# A nanobody against a bacterial DUF1573 domain-containing protein

A tyrosine at the start of a glycine-rich loop is the landmark of this site on a bacterial DUF1573 domain-containing protein. Around it lie hydrophobic side chains, a neighboring loop bearing a methionine, and strands carrying a histidine and a pair of aspartates. The binder is a nanobody (VHH). All structures and binding effects described here are computed, and none is measured.

Target sequence: MSSSAAGTIYASSNPAVVSVDREGSCTVIGSGLAVITIDNGGVRDFVTFAVDGGNPFQAIDLSDQVAIQRGSLQVESNPRVMRTHHQQVTIKNTTALPLPGPLFLEIFGLPERIITYGGNGRGRYQLTLPRDELSLAPAESVAIDLDFLNQGKAPIEYTAKVYHGRVR

Starting nanobody: QVQLVESGGGLVQAGGSLRLSCAASGYTSSIQFAGWYRQAPGKERELVAGIVFANDRTYYADSVKGRFTISRDNAKNTVYLQMNSLKPEDTAVYYCAALTPERRFEFYWGQGTQVTVSS

Co-folded model of the target and the binder:
Amino acid sequence: MSSSAAGTIYASSNPAVVSVDREGSCTVIGSGLAVITIDNGGVRDFVTFAVDGGNPFQAIDLSDQVAIQRGSLQVESNPRVMRTHHQQVTIKNTTALPLPGPLFLEIFGLPERIITYGGNGRGRYQLTLPRDELSLAPAESVAIDLDFLNQGKAPIEYTAKVYHGRVR
Amino acid sequence: QVQLVESGGGLVQAGGSLRLSCAASGYTSSIQFAGWYRQAPGKERELVAGIVFANDRTYYADSVKGRFTISRDNAKNTVYLQMNSLKPEDTAVYYCAALTPERRFEFYWGQGTQVTVSS
């Protein structure tokens, strides 16, 4: 690792969480997410920090930093079997910085008669990051399959958010 | 690769009780949802009660809430339906069903067990 005397520049995406000095020394200031950019002659690397405030169960909402694309709702056509529905959801990092994992999708507002049975069974789904990576890189996408059992004929409507954190 | 076998059906007087059992065998570790469905003559098959394996969250049809209870015994790979305060309109063939991730859109079904409630 080069020093500032060797032309390396350090920047924090959130100095209120992690600050960095000219020599690359990092200091934890507060809770939240921060990405340290290490720039040496135009070659950039990133170090991600996820600092909890002493509550490891507190998820951090990242929904403004991703695009959540919901694919077509696929439904079983056999009328003699209870209707199951499948939808692929794609989450793309829309920022220029990595999003530190772990990440999960949460869905809200499903009608009472619609049963979710994947994930944690309550609408939370742990995302599997590509290539076993610790973060979702800029412009990178991850997909997840949602399955629903619709015991009535209510439309499958929900809102979705993405968080940094682990599904409980 | 999952086989379901129901038992416990029969004839019972109105107001009585029955307990249905559904024994699962084969690749049971993949089951995400199990439920009891029923089909009366001339009617569509309907979900009566279901249980989500991730958290044991239960679901009931409005017509059976407070009277029927679904449960499972993970060690025995068995799902139960306790049916209390039975009414003649509960008369139907009761089917055990299971969903797994490898068979999206298709239930595994048991053969069914007849429940008849006389007035």

Residues are numbered sequentially along each chain, not by an antibody scheme. The landmark is the target's Tyr117. Each design adds a nanobody mutation to the current lead, the best design so far, and is compared with it.

## 1. p.Phe107Pro

In the starting nanobody, Phe107 of CDR3 rests against the target's Met82. The predicted interaction benefits from p.Phe107Pro, and this design becomes the current lead. Proline keeps the Met82 contact, and the nanobody's Leu99 and Trp109 now reach that methionine too. A smaller side chain probably lets these neighbors close around it.

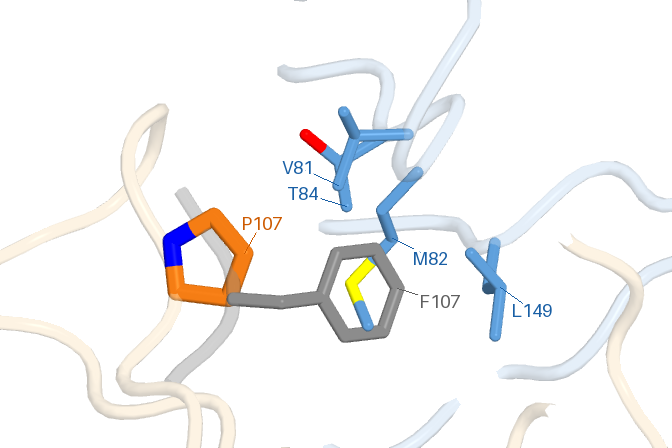
The p.Phe107Pro site, with the old side chain in gray, the new one in orange, and target Val81, Met82, Thr84 and Leu149 in blue. Throughout, dashed lines are the polar contacts of just the one model drawn; some don't hold up in repeat predictions, and the text doesn't count them.

## 2. p.Ala97Leu

Ala97 of CDR3 only grazes the target's Met82. Against the current lead, the computed binding outcome for p.Ala97Leu is a wash, so alanine stays. Leucine makes fuller contact with Met82, but the methionine may already be covered well enough that more hydrophobic surface adds little.

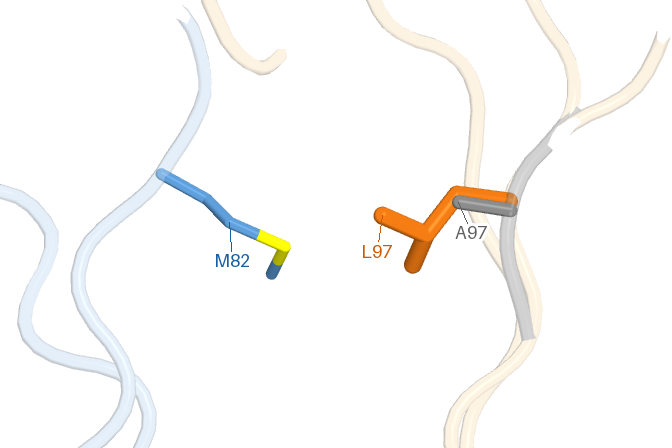
The p.Ala97Leu mutation beside target Met82.

## 3. p.Phe33Ser

Phe33 of CDR1 lies against the target's Ile115, Tyr117 and Leu149. As I read the prediction, p.Phe33Ser is a large loss for binding. The variant has no reliable bound arrangement. A small polar side chain presumably cannot cover this hydrophobic patch as the ring does.

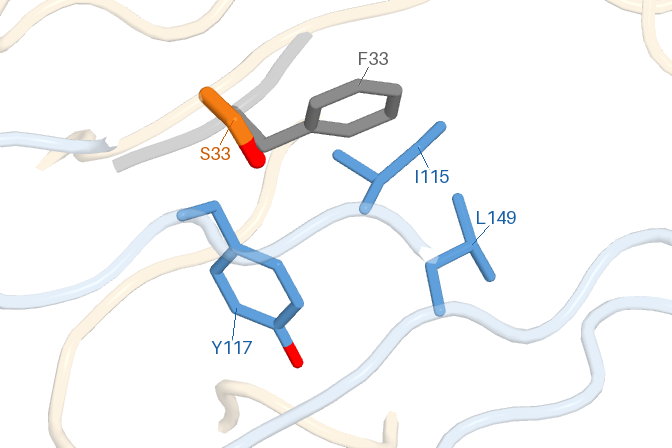
The p.Phe33Ser variant laid onto the earlier design's pose, with target Ile115, Tyr117 and Leu149.

## 4. p.Phe33Asp

Here aspartate replaces the same ring that meets the target's Ile115, Tyr117 and Leu149. The mutation is predicted to destabilize the complex severely. Again the nanobody cannot be placed with confidence. Besides removing the ring, aspartate would likely bury a charge among nonpolar groups, and Phe33 is retained.

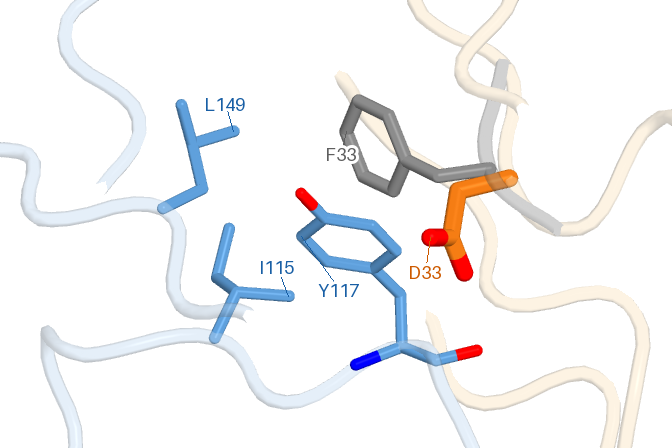
The p.Phe33Asp variant superimposed on the earlier design's pose, with target Ile115, Tyr117 and Leu149.

## 5. p.Ala54Gln

Ala54 of CDR2 touches Asn120 in the target's glycine-rich loop. The binder with p.Ala54Gln is expected to underperform the current lead. Glutamine still touches Asn120 and finds no new partner, so the contacts do not explain the loss. Perhaps the longer side chain gives up flexibility for no return.

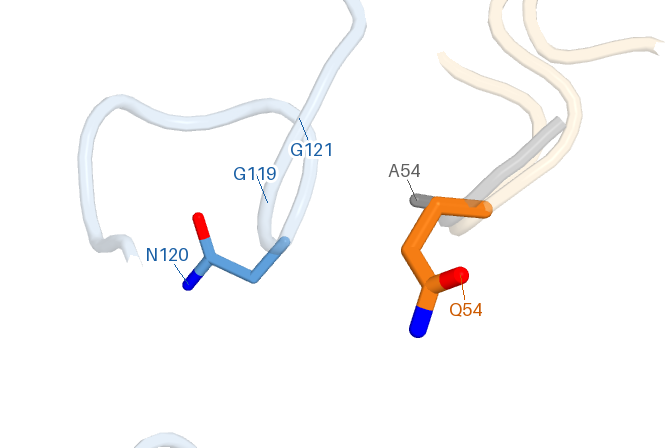
The p.Ala54Gln mutation near target Gly119, Asn120 and Gly121.

## 6. p.Leu99Trp

Leu99 of CDR3 spans the target's Met82, Thr84 and Tyr117. With p.Leu99Trp, predicted affinity falls. Tryptophan keeps only Tyr117, and the nanobody's Trp109 also loses its hold on Met82. The rigid indole seems too bulky for the space leucine fills, so leucine stays.

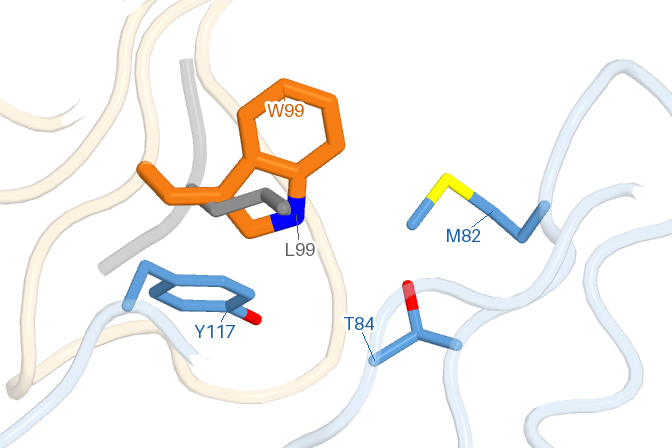
The p.Leu99Trp mutation with target Met82, Thr84 and Tyr117.

## 7. p.Pro107Thr

Pro107 of the current lead sits against the target's Met82. The modelled interaction is essentially unaffected by p.Pro107Thr, and proline is kept. Threonine preserves that contact and hydrogen-bonds to the target's Glu76 through both backbone and side chain. Elsewhere, the salt bridge from nanobody Asp62 to target Arg113 disappears, which may offset the gain. Either compact residue appears to suit this position.

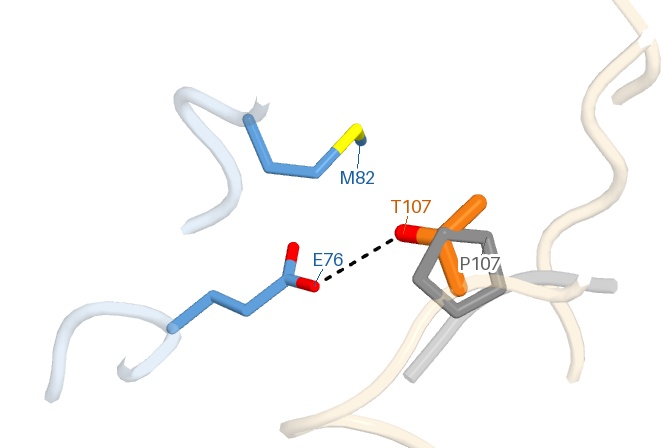
The p.Pro107Thr mutation with target Glu76 and Met82.

## 8. p.Arg104Gly

Arg104 of CDR3 lies along the target's His86 and forms salt bridges with its Asp145 and Asp147. Relative to the current lead, the predicted outcome for p.Arg104Gly is a heavy loss. No dependable pose emerges. Glycine offers neither charge nor side-chain surface, which probably removes an anchor.

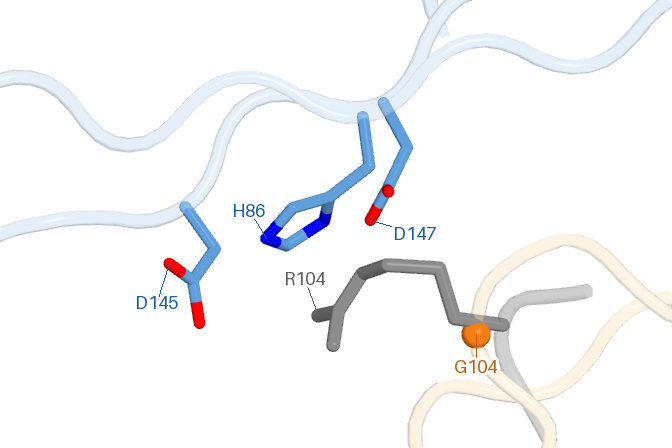
The p.Arg104Gly mutation with target His86, Asp145 and Asp147.

## 9. p.Arg104Ile

This design puts isoleucine in place of the arginine that engages the target's His86, Asp145 and Asp147. I read p.Arg104Ile as a major loss for predicted binding. The bound arrangement is again uncertain. Since hydrophobic bulk is no substitute, the aspartates likely call for arginine's reach and positive charge, and Arg104 remains.

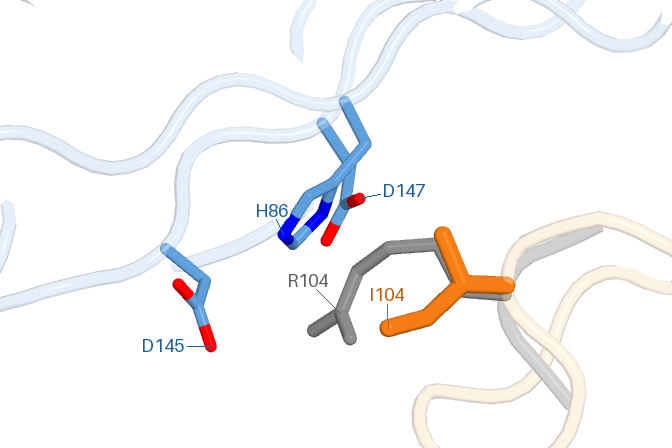
The p.Arg104Ile mutation with target His86, Asp145 and Asp147.

## 10. p.Val52Gly

Val52 of CDR2 presses against the target's Tyr117. The computed effect of p.Val52Gly is a strong destabilization of the complex. This variant also lacks a trustworthy pose. Glycine may leave a gap beside the tyrosine, loosen CDR2, or both.

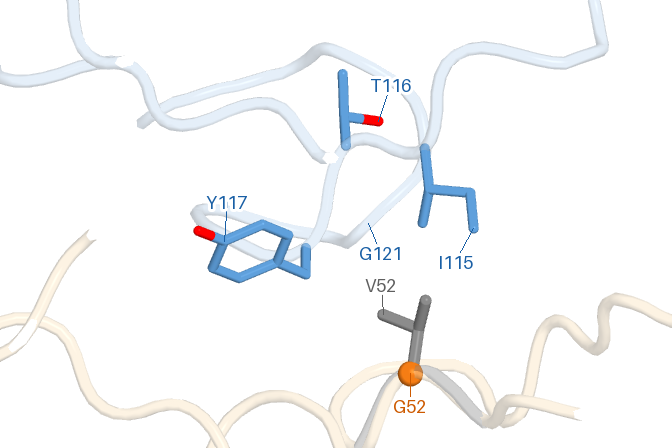
The p.Val52Gly variant laid onto the earlier design's pose, with target Ile115, Thr116, Tyr117 and Gly121.

## 11. p.Gln32Val

Gln32 of CDR1 also contacts the target's Tyr117. The binder with p.Gln32Val is predicted to fall far short of the current lead. Valine still touches Tyr117, so contacts alone do not account for the drop. A short, branched, nonpolar side chain may fit poorly where glutamine is flexible and polar.

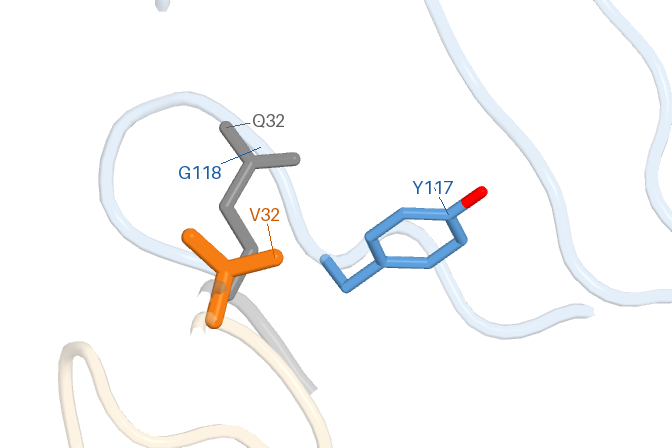
The p.Gln32Val mutation beside target Tyr117 and Gly118.

## 12. p.Phe105Ile

Phe105 of CDR3 covers the target's Gln74, Val75, Glu76 and His86. With p.Phe105Ile, expected affinity stays about where it is, and the current lead is unchanged. Isoleucine gives up the ring's contacts, while its backbone hydrogen-bonds to the backbone of target Ser77. The exchange appears to be roughly even.

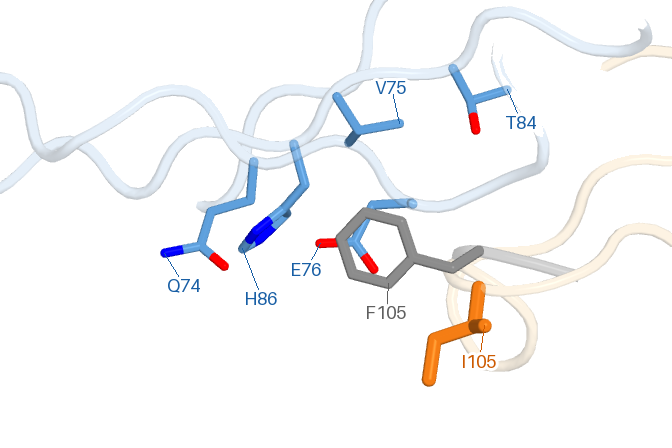
The p.Phe105Ile mutation with target Gln74, Val75, Glu76, Thr84 and His86.

## 13. p.Gln32Phe

Phenylalanine now replaces the glutamine next to the target's Tyr117. The predicted interaction suffers badly with p.Gln32Phe. No convincing pose is found, although aromatic rings often pair well. Taken with valine, this suggests that the position tolerates rigid, nonpolar side chains poorly.

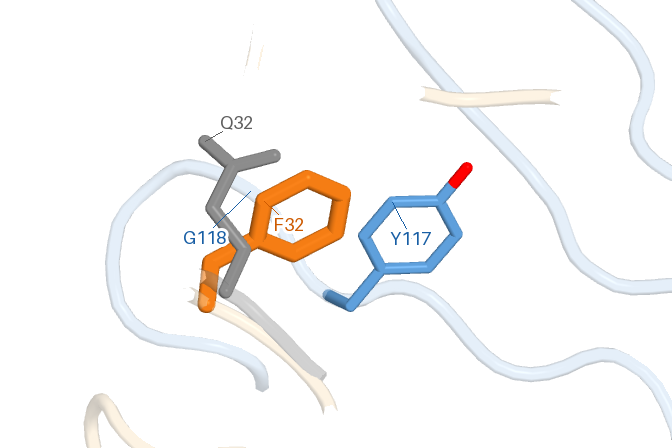
The p.Gln32Phe variant superimposed on the earlier design's pose, with target Tyr117 and Gly118.

## 14. p.Gln32Arg

This design exchanges the same glutamine, in contact with the target's Tyr117, for arginine. Compared with the current lead, the modelled binding outcome is a wash, so Gln32 stays. Arginine maintains the Tyr117 contact. Like glutamine, and unlike valine or phenylalanine, it has a flexible stem and a polar tip, which may be what this position needs.

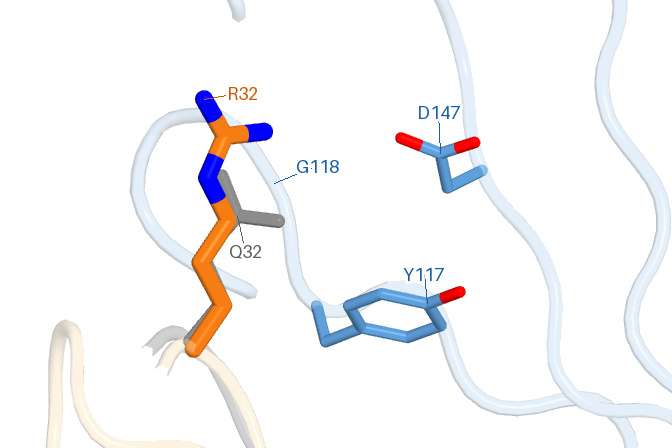
The p.Gln32Arg mutation with target Tyr117, Gly118 and Asp147.

## 15. p.Asn55Tyr

Asn55 of CDR2 hydrogen-bonds to the backbone of the target's Asn120. To my eye, the prediction makes p.Asn55Tyr a loss for binding. Tyrosine touches the target's Asn120 and Arg168 and hydrogen-bonds to the Arg168 backbone, but the original bond is gone. A bond to the chain's last residue, which may be mobile, is plausibly worth less than one to the loop.

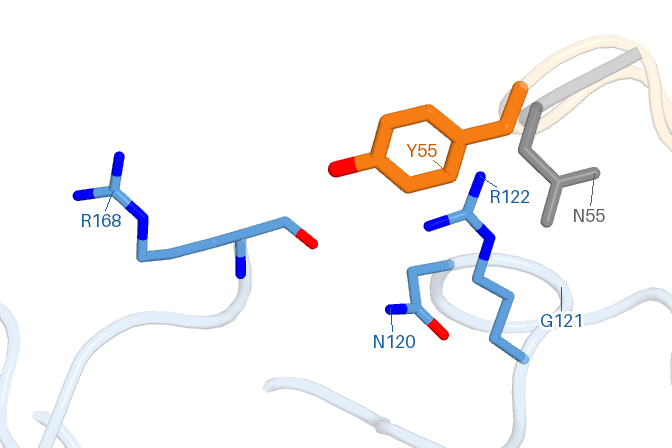
The p.Asn55Tyr mutation with target Asn120, Gly121, Arg122 and Arg168.

## 16. p.Phe105Leu

The current lead still has Phe105 against the target's Gln74, Val75, Glu76 and His86. The p.Phe105Leu mutation is predicted to stabilize the complex, and this design becomes the current lead. Leucine keeps all those partners and adds the target's Thr84 and His85. Its forked tip probably settles between loop and strand better than a flat ring or isoleucine, which branches nearer the backbone.

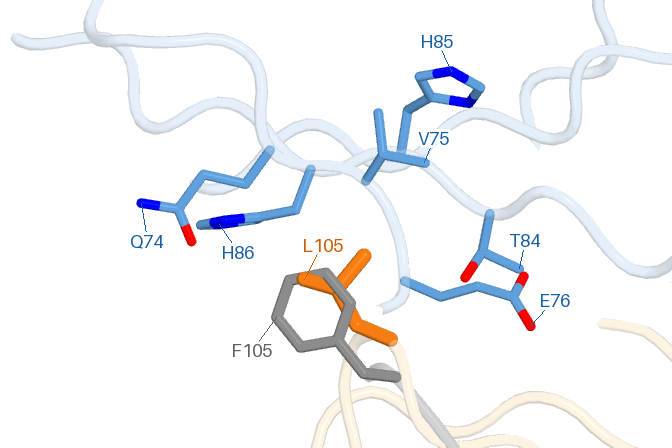
The p.Phe105Leu mutation with target Gln74, Val75, Glu76, Thr84, His85 and His86.

## 17. p.Leu105Met

Leu105 bridges the target's Gln74–Glu76 loop segment and Thr84–His86 strand. The binder with p.Leu105Met is expected to underperform the current lead, so leucine is kept. Methionine retains Val75, Glu76 and His86 but loses Gln74, Thr84 and His85. A new contact between nanobody Asn55 and target Gly121 does not make up the difference. The unbranched chain seems to fill this space less completely.

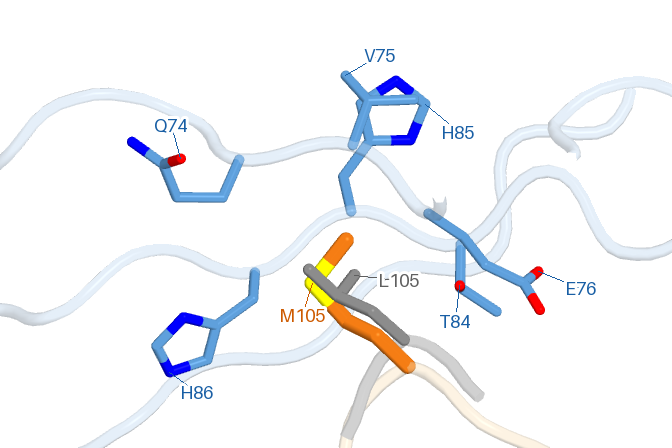
The p.Leu105Met mutation with target Gln74, Val75, Glu76, Thr84, His85 and His86.

## The resulting nanobody

The best design overall is p.Phe105Leu+p.Phe107Pro. It is predicted to bind far better than the starting nanobody, with moderate confidence in the modelled interface.

Final sequence: QVQLVESGGGLVQAGGSLRLSCAASGYTSSIQFAGWYRQAPGKERELVAGIVFANDRTYYADSVKGRFTISRDNAKNTVYLQMNSLKPEDTAVYYCAALTPERRLEPYWGQGTQVTVSS

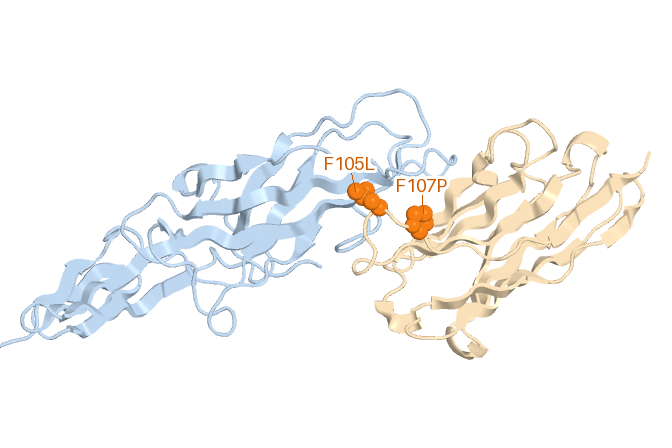
The whole final complex, with the target in pale blue, the nanobody in pale orange, and the side chains from p.Phe105Leu+p.Phe107Pro as orange spheres.

## What this target wants from a binder

The predictions favor close packing around the target's Tyr117. On the nanobody, that means a hydrophobic ring at position 33, which also covers target Ile115 and Leu149, valine at 52, and a flexible polar residue, glutamine or arginine, at 32. They also favor arginine at 104, paired with target Asp145 and Asp147. These positions appear to carry the interface, since the largest predicted losses occur there.

Elsewhere the predictions reward fit over size. The target's Met82 is best served by leucine at nanobody position 99 and a compact proline or threonine at 107, while enlarging position 97 adds nothing. Leucine is the best residue tried at 105, between the target's Val75 and His86. Beside the target's glycine-rich loop, the nanobody's small Ala54 and backbone-binding Asn55 are preferred.

On this computed evidence, avoid small polar or acidic residues at nanobody position 33, glycine at 52, valine or phenylalanine at 32, and loss of the charge at 104. Larger side chains at 54, 55 and 99, and methionine in place of leucine at 105, carry more moderate predicted costs.